The target was an NB-ARC domain-containing protein from Solanum, and the sequence used may cover just one domain. Its site combined a glycine-rich loop, a helical face and neighboring strands, mixing hydrophobic side chains with lysines and an arginine.

Target sequence: MGGLGKTTLARKLYISPNIASSFPTHAWICVSQEYNKMDLLKTIIKSIQGCTKETLDLLERMAERDLEIYHHDLLKERKYLVVVDDVWHREAWESLKRAFPDSKNGSRVIITT

Starting binder, a 79-residue minibinder: MKKYRYRPKDSSINYIVYVEKLSDDKIQMIIKKEGSDEELSNKIYSKEEAEDVLDLLYEEAGDNEESFLLIIDLLNMIN

Predicted complex (target, then binder):
Amino acid sequence: MGGLGKTTLARKLYISPNIASSFPTHAWICVSQEYNKMDLLKTIIKSIQGCTKETLDLLERMAERDLEIYHHDLLKERKYLVVVDDVWHREAWESLKRAFPDSKNGSRVIITT
Amino acid sequence: MKKYRYRPKDSSINYIVYVEKLSDDKIQMIIKKEGSDEELSNKIYSKEEAEDVLDLLYEEAGDNEESFLLIIDLLNMIN
Repeated sequence: MGGLGKTTLARKLYISPNIASSFPTHAWICVSQEYNKMDLLKTIIKSIQGCTKETLDLLERMAERDLEIYHHDLLKERKYLVVVDDVWHREAWESLKRAFPDSKNGSRVIITT
Repeated sequence: MKKYRYRPKDSSINYIVYVEKLSDDKIQMIIKKEGSDEELSNKIYSKEEAEDVLDLLYEEAGDNEESFLLIIDLLNMIN
């Protein structure tokens, strides 16, 4: 593999002071081979809102569609950078990406494989 | 093609970079100096060549956001 490798470059971007100032909302999550969409979405939401009792109780009551909508709406008005690391299957990302708004404010998702 | 204003660190010069993923293994990049009609570069890169270009762009990038957006979008194109 040439250069820095994709995960290494994503990490360098993510910890950069320029990225921290440009993306007030940011999260790094790792996808295991046992992909769980609901767990990943909950992890991102907790990273953004914190692990308050109210947040945890709310998330545990949501069905998948409700969680997708909640995640989408949470990010809709934010400038975000989310790194989804170690994605094993394209189908997993196709399903997950529905929960990310198509923002026109420079928000980005970085996927590494 | 998506368009990005790229500014190298410690430089007063902006470049306009156009990028398009042509296929799984081909990315086209066109570079112009901002304010000029002249193409400084128009190349089609393989995925591996694009990785090397991406490393260089990251190393030379200044502080402006659009330079990092170019880098992020290129990274996603080569994944």

The binder met the site mainly through two helices. The first lay along the target's Leu4, Leu9 and Lys12, while the second ran from the target's Asn18 across Leu13 to Arg108 and Ile110. Every structure and binding effect described here was computed, not measured.

## Variant 1

With lysine 47 to glutamate and tyrosine 58 to phenylalanine, the binder's predicted hold on the target tightened. In the first helix, Lys47 had sat near the like-charged target Lys6, whereas Glu47 made no steady contact. Phe58 kept the packing on target Lys12 and Leu13, trading Leu9 for Ser16. Relief of repulsion or a more hydrophobic ring could have helped, and both mutations entered the running best.

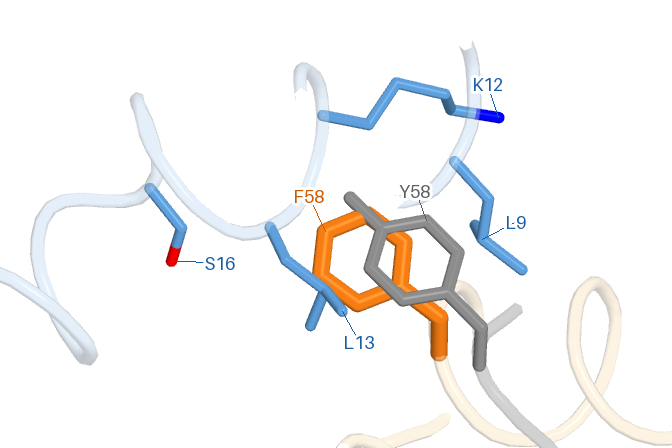
Tyrosine 58 to phenylalanine beside target Leu9, Lys12, Leu13 and Ser16, with the old side chain gray, the new one orange and target residues blue. In every panel, a dashed line is a polar contact in that particular model; the text goes by what most predictions agree on, which may be fewer bonds.

## Variant 2

The aspartate 73 to glutamate variant, built from the running best, was the weaker predicted binder and was dropped. Asp73, in the second helix, had packed and formed a salt bridge with target Arg108. Glu73 had no steady contact, suggesting that side-chain length mattered as well as charge.

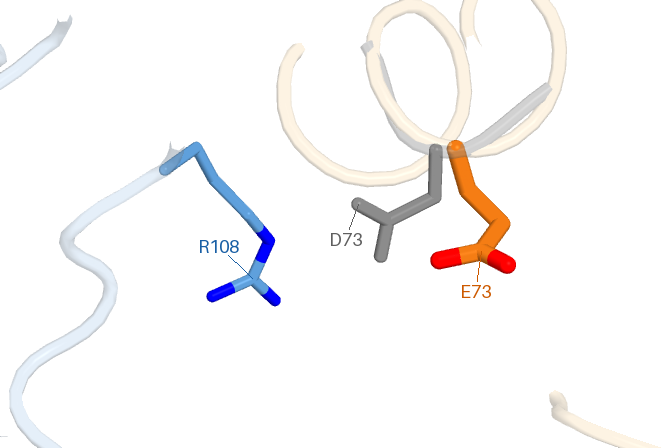
Aspartate 73 to glutamate, with target Arg108.

## Variant 3

Isoleucine 72 to glutamine with aspartate 73 to threonine sent predicted affinity sharply down, and both were discarded. Ile72 had packed against target Leu13, Phe23, Arg108 and Ile110. The variant could not be placed reliably, so its contacts were unknown. A polar group in that largely hydrophobic patch, loss of the Asp73 salt bridge, or both may have been responsible.

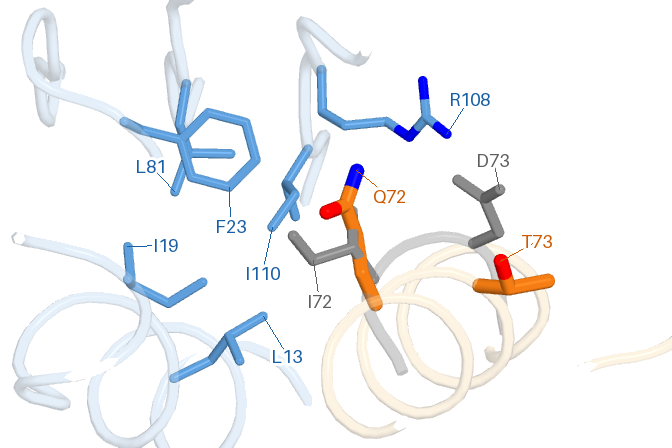
Isoleucine 72 to glutamine and aspartate 73 to threonine, with target Leu13, Phe23, Arg108 and Ile110.

## Variant 4

With leucine 69 to phenylalanine and asparagine 76 to methionine, both in the second helix, the modelled grip loosened, and neither was kept. Phe69 retained target Gly106 and Arg108 and added Phe23. Met76 packed on target Ile110 but lacked Asn76's hydrogen bonds to the backbone of target Val109 and Ile111, a plausible cost that was not tested separately.

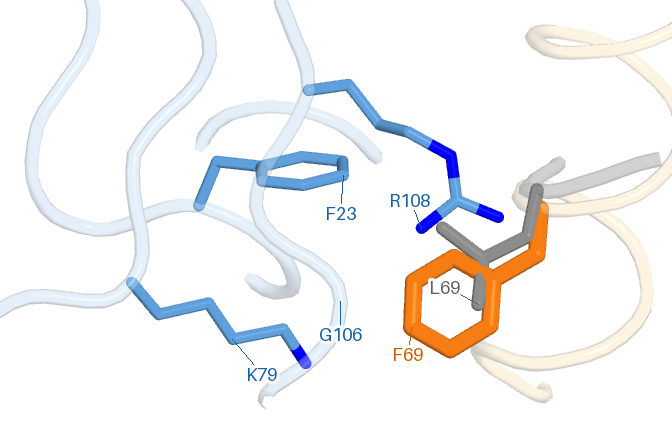
Leucine 69 to phenylalanine, with target Phe23, Lys79, Gly106 and Arg108.

## Variant 5

The aspartate 63 to asparagine variant was predicted to bind neither more nor less strongly, so the running best stood. Asp63, in the loop between the helices, had only grazed target Asn18. The neutral amide packed against it, apparently to little benefit.

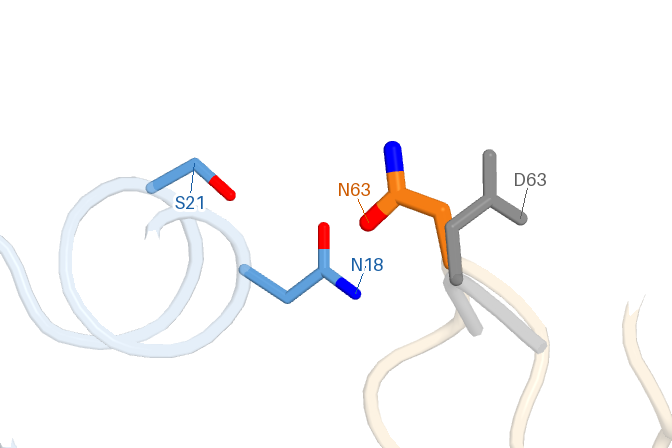
Aspartate 63 to asparagine, with target Asn18 and Ser21.

## Variant 6

Aspartate 55 to tyrosine left predicted affinity flat and was not adopted. This first-helix position exchanged a salt bridge with target Lys12 for packing on target Leu9 and a hydrogen bond to the backbone of target Gly5. Gains and losses may have cancelled.

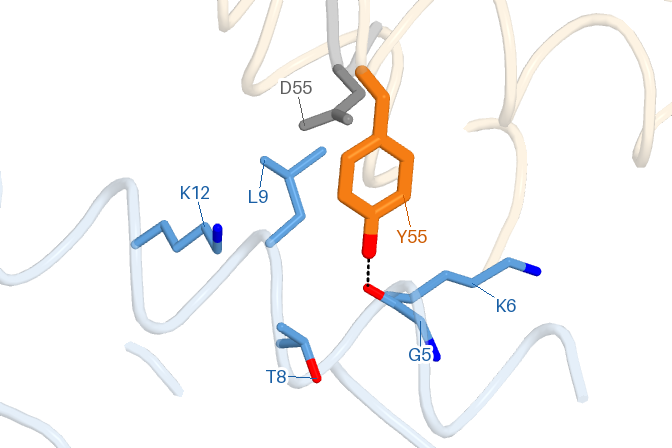
Aspartate 55 to tyrosine, with target Gly5, Leu9 and Lys12.

## Variant 7

With tyrosine 4 to tryptophan, the computed hold was essentially unchanged, and tyrosine stayed. Tyr4, on the binder's first strand, had just brushed target Arg108, and the larger ring found no steady partner.

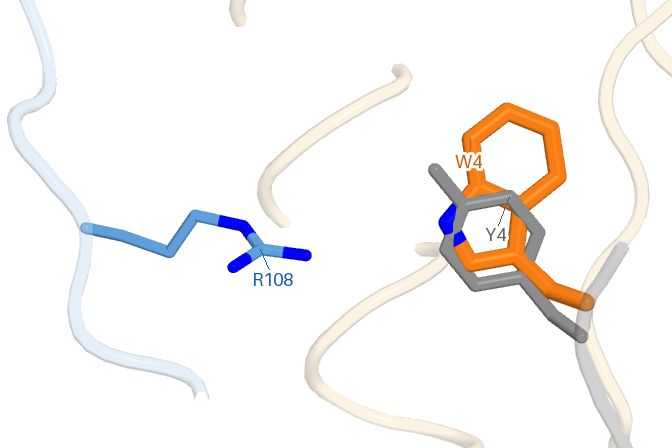
Tyrosine 4 to tryptophan, with target Arg108.

## Variant 8

The leucine 54 to isoleucine variant was the stronger predicted binder and became the running best. Leu54, in the first helix, had packed on target Leu9, which the beta-branched isoleucine only skimmed. The binder's Phe68 also lost contact with target Leu13, so the contacts did not explain the gain.

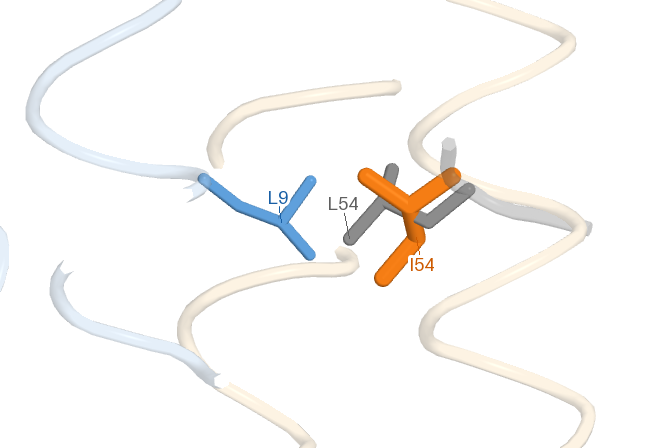
Leucine 54 to isoleucine, with target Leu9.

## Variant 9

Phenylalanine 68 to threonine with asparagine 76 to leucine lowered predicted affinity steeply, and both were rejected. Phe68, in the second helix, had packed on target Asn18 and Ile19, which the small threonine scarcely reached. Leu76 leaned on target Ile110 but could not replace the amide's hydrogen bonds to the target backbone. Either loss could have contributed.

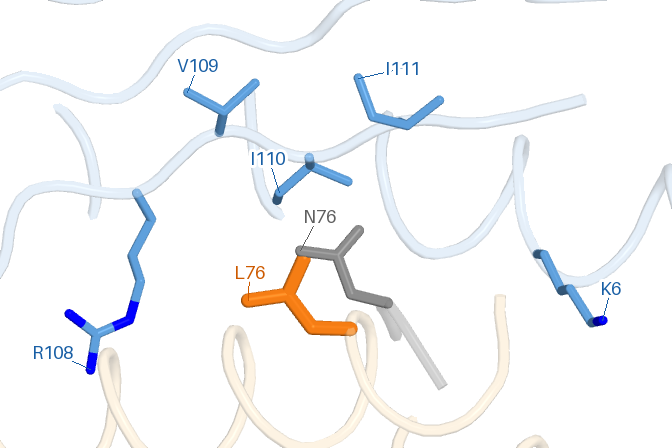
Asparagine 76 to leucine, with target Arg108, Val109, Ile110 and Ile111.

## Variant 10

With glutamate 59 to lysine, the predicted grip stayed about the same, as did the running best. Reversing this first-helix charge removed a salt bridge to target Lys12 and left no steady contact. The bridge seemed dispensable, perhaps because the binder's Asp55 paired with the same lysine.

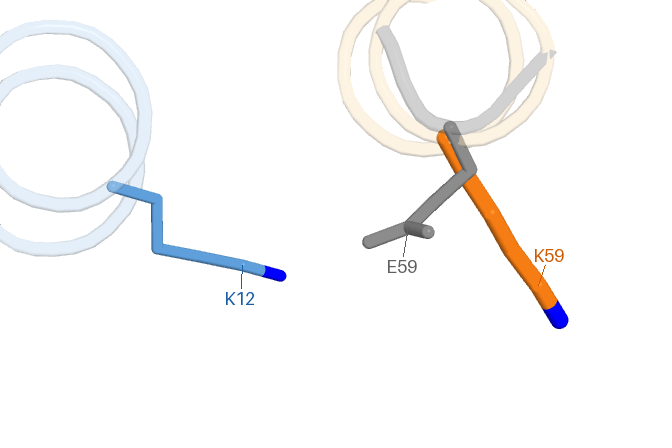
Glutamate 59 to lysine, with target Lys12.

## Variant 11

The variant combining glutamate 51 to serine and isoleucine 71 to valine matched the running best in predicted strength and was set aside. In the first helix, Ser51 swapped packing on target Gly5 and Leu9 for a hydrogen bond to the backbone of target Leu4. In the second, the shorter Val71 still reached target Leu13.

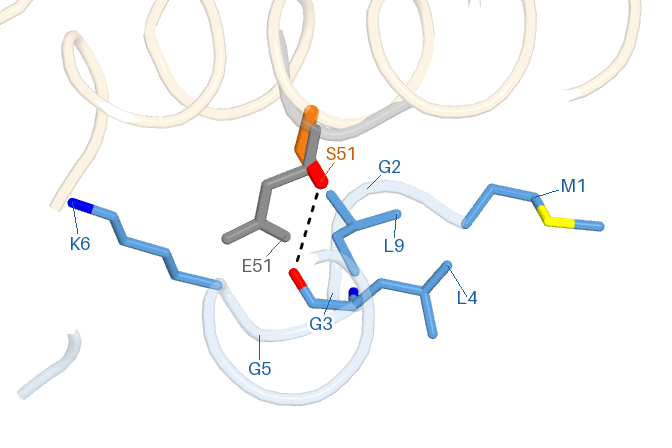
Glutamate 51 to serine, with target Leu4, Gly5 and Leu9.

## Variant 12

Glutamate 48 to alanine had no clear effect on computed affinity and was not retained. Glu48, early in the first helix, had packed on target Gly2 and hydrogen-bonded to its backbone. Alanine lost both interactions, which were probably worth little.

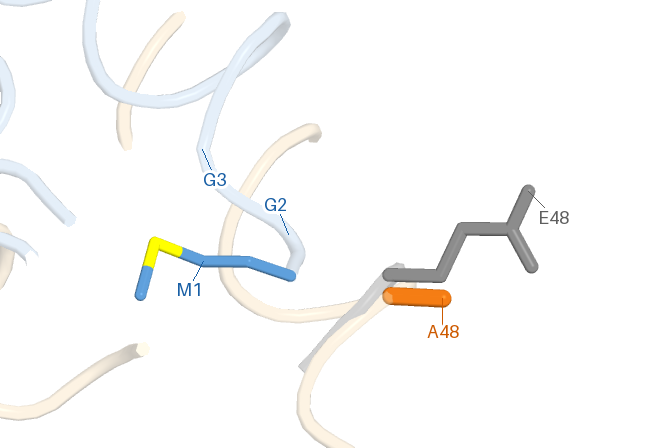
Glutamate 48 to alanine, with target Met1, Gly2 and Gly3.

## Variant 13

With aspartate 55 to glutamate and aspartate 63 to proline, the modelled hold was much as before, and neither was carried forward. Glu55 lost target Leu4 but preserved the Leu9 packing and Lys12 salt bridge. Pro63 barely met target Asn18, to which Asp63 had hydrogen-bonded in the running best.

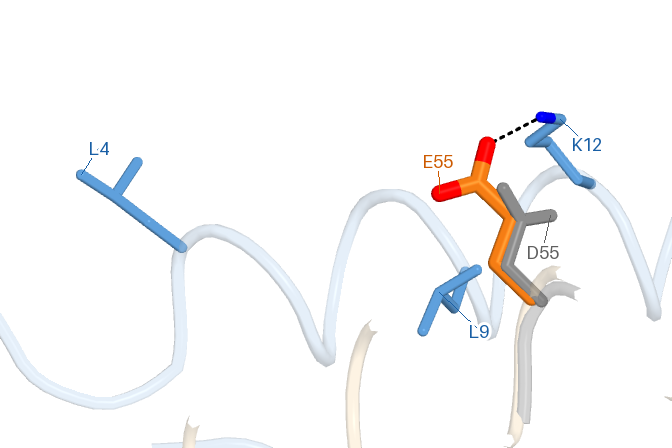
Aspartate 55 to glutamate, with target Leu4, Leu9 and Lys12.

## Variant 14

The glutamate 51 to histidine variant was neither stronger nor weaker in prediction and was passed over. Histidine packed on target Gly5 and Leu9 just as glutamate had, suggesting that these contacts needed no negative charge.

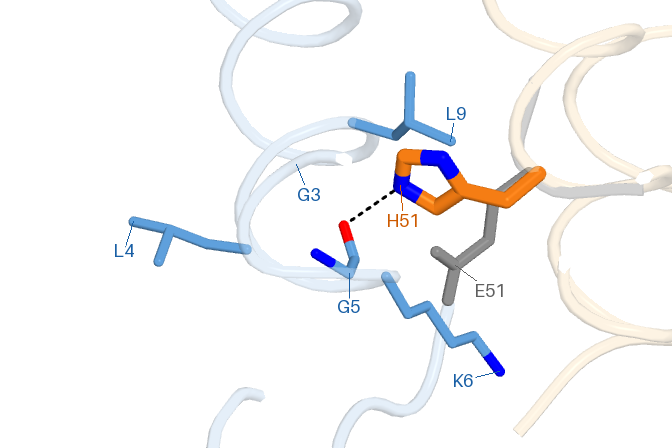
Glutamate 51 to histidine, with target Gly5 and Leu9.

## Variant 15

Aspartate 55 to isoleucine with asparagine 76 to lysine cut predicted affinity heavily, and both were dropped. Ile55 kept target Leu9 but lost Leu4 and the Lys12 salt bridge. Lys76 packed on target Ile110, forfeited the backbone hydrogen bonds and brought positive charge near target Arg108. Because position 55 had tolerated tyrosine, Lys76 was the likelier cause.

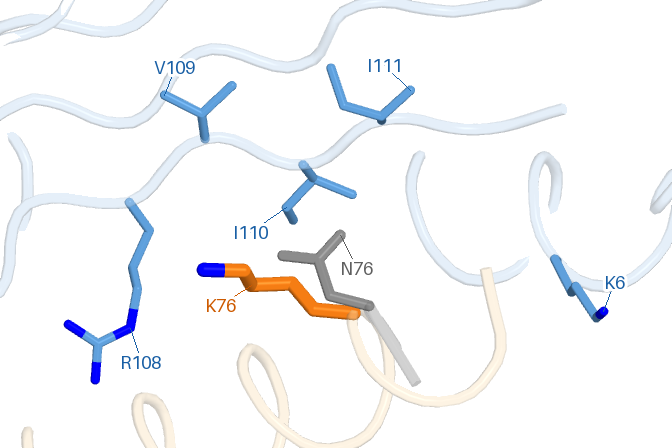
Asparagine 76 to lysine, with target Arg108, Val109, Ile110 and Ile111.

## Variant 16

With glutamate 51 to threonine and aspartate 63 to asparagine, the predicted hold tightened, giving a new running best. Thr51 packed on target Leu4 and Leu9 instead of Gly5 and Leu9, and Asn63 packed on target Asn18 in place of a hydrogen bond. The binder's Ile54 and Phe58 also gained packing, on target Leu9 and Ile19 respectively. Asn63 alone had been neutral in an earlier background, so threonine's fit against the leucines may have helped, though it was never tested alone.

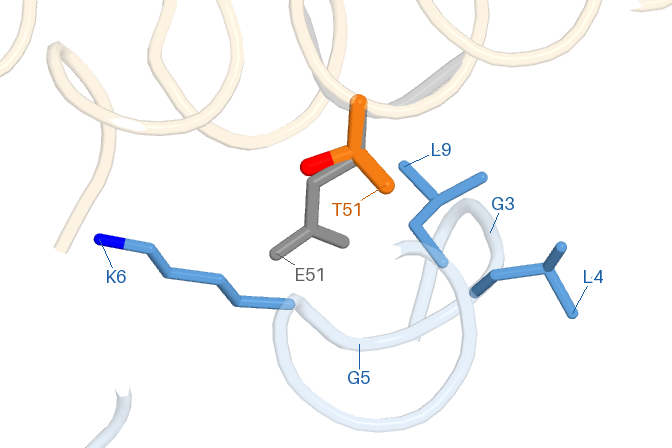
Glutamate 51 to threonine, with target Leu4, Gly5 and Leu9.

## Variant 17

The leucine 75 to isoleucine variant was predicted to bind about equally well, and leucine was retained. Ile75, in the second helix, still packed on target Lys6 and Leu9, but lost target Ala10 and Ile110 and its backbone hydrogen bond to Lys6. The contacts did not explain why this cost so little.

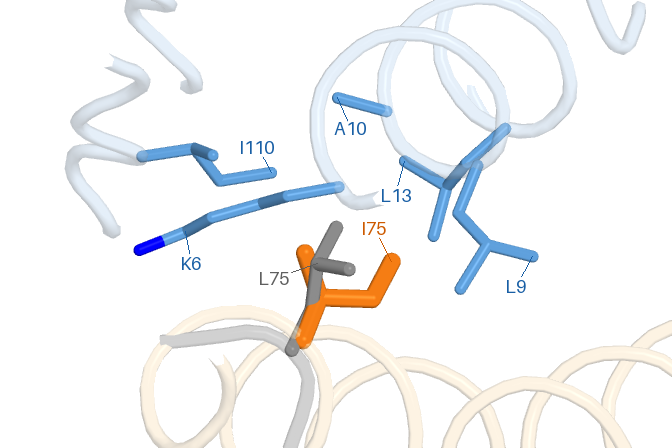
Leucine 75 to isoleucine, with target Lys6, Leu9, Ala10 and Ile110.

## Variant 18

Phenylalanine 68 to tyrosine left computed affinity level and was not taken up. The ring still packed on target Asn18 and Ile19, gaining a hydrogen bond to Asn18 while losing target Ser22. Either aromatic ring appeared to suit this surface.

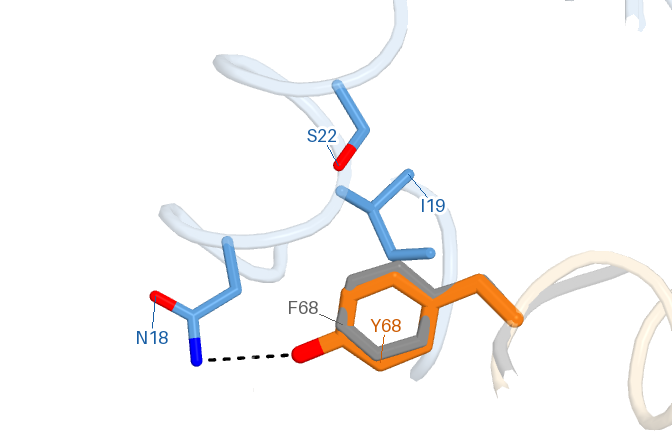
Phenylalanine 68 to tyrosine, with target Asn18, Ile19 and Ser22.

## Variant 19

With aspartate 52 to leucine, the predicted hold loosened drastically, and aspartate stayed. Asp52, in the first helix, had made only glancing contact with target Gly2 and Gly3, and the variant had no dependable bound position. A hydrophobic side chain may have suited that exposed backbone poorly, but such slight contacts did not account for the size of the loss.

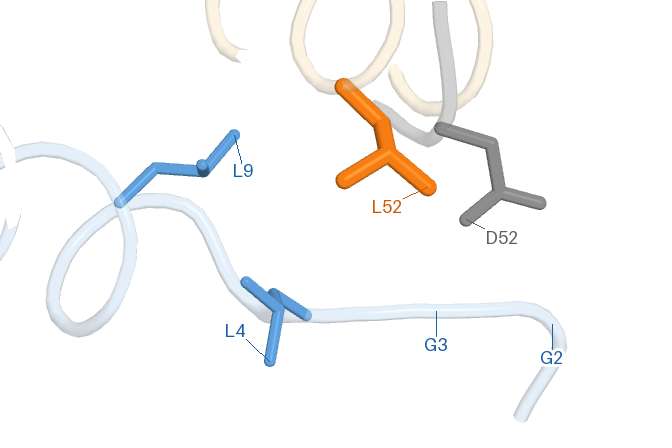
Aspartate 52 to leucine, laid onto the earlier design's pose, with target Gly2, Gly3, Leu4 and Leu9.

## Final design

The best design overall was variant 16, with a confidently modelled interface and far stronger predicted binding than the start. It carried lysine 47 to glutamate, glutamate 51 to threonine, leucine 54 to isoleucine, tyrosine 58 to phenylalanine and aspartate 63 to asparagine.

Final sequence: MKKYRYRPKDSSINYIVYVEKLSDDKIQMIIKKEGSDEELSNKIYSEEEATDVIDLLFEEAGNNEESFLLIIDLLNMIN

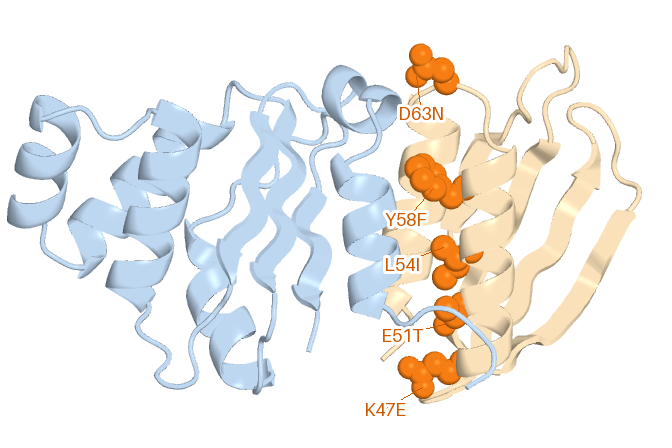
The final complex, with the target pale blue, the binder pale orange and side chains that differ from the start as orange spheres.

## What the target wanted

In the binder's second helix, the predictions favored an aromatic ring at 68 against target Asn18 and Ile19, and aliphatic side chains at 69, 71, 72 and 75 across the patch around target Leu13, Phe23 and Ile110. They also favored two polar anchors: Asp73 for target Arg108, and Asn76 for the backbone of target Val109 and Ile111. Every variant replacing Asn76 fared worse, although each carried a second mutation.

In the first helix, they favored Thr51, Ile54 and Phe58 along the target's Leu4, Leu9 and Leu13, with only Ile54 shown to help by itself. Binder positions 4, 48, 55, 59 and 63 seemed more forgiving.

The predictions argued against lengthening Asp73 or placing leucine at 52. Less directly, from paired mutations, they argued against shrinking residue 68, making 72 polar, or putting positive charge near the target's Lys6 and Arg108.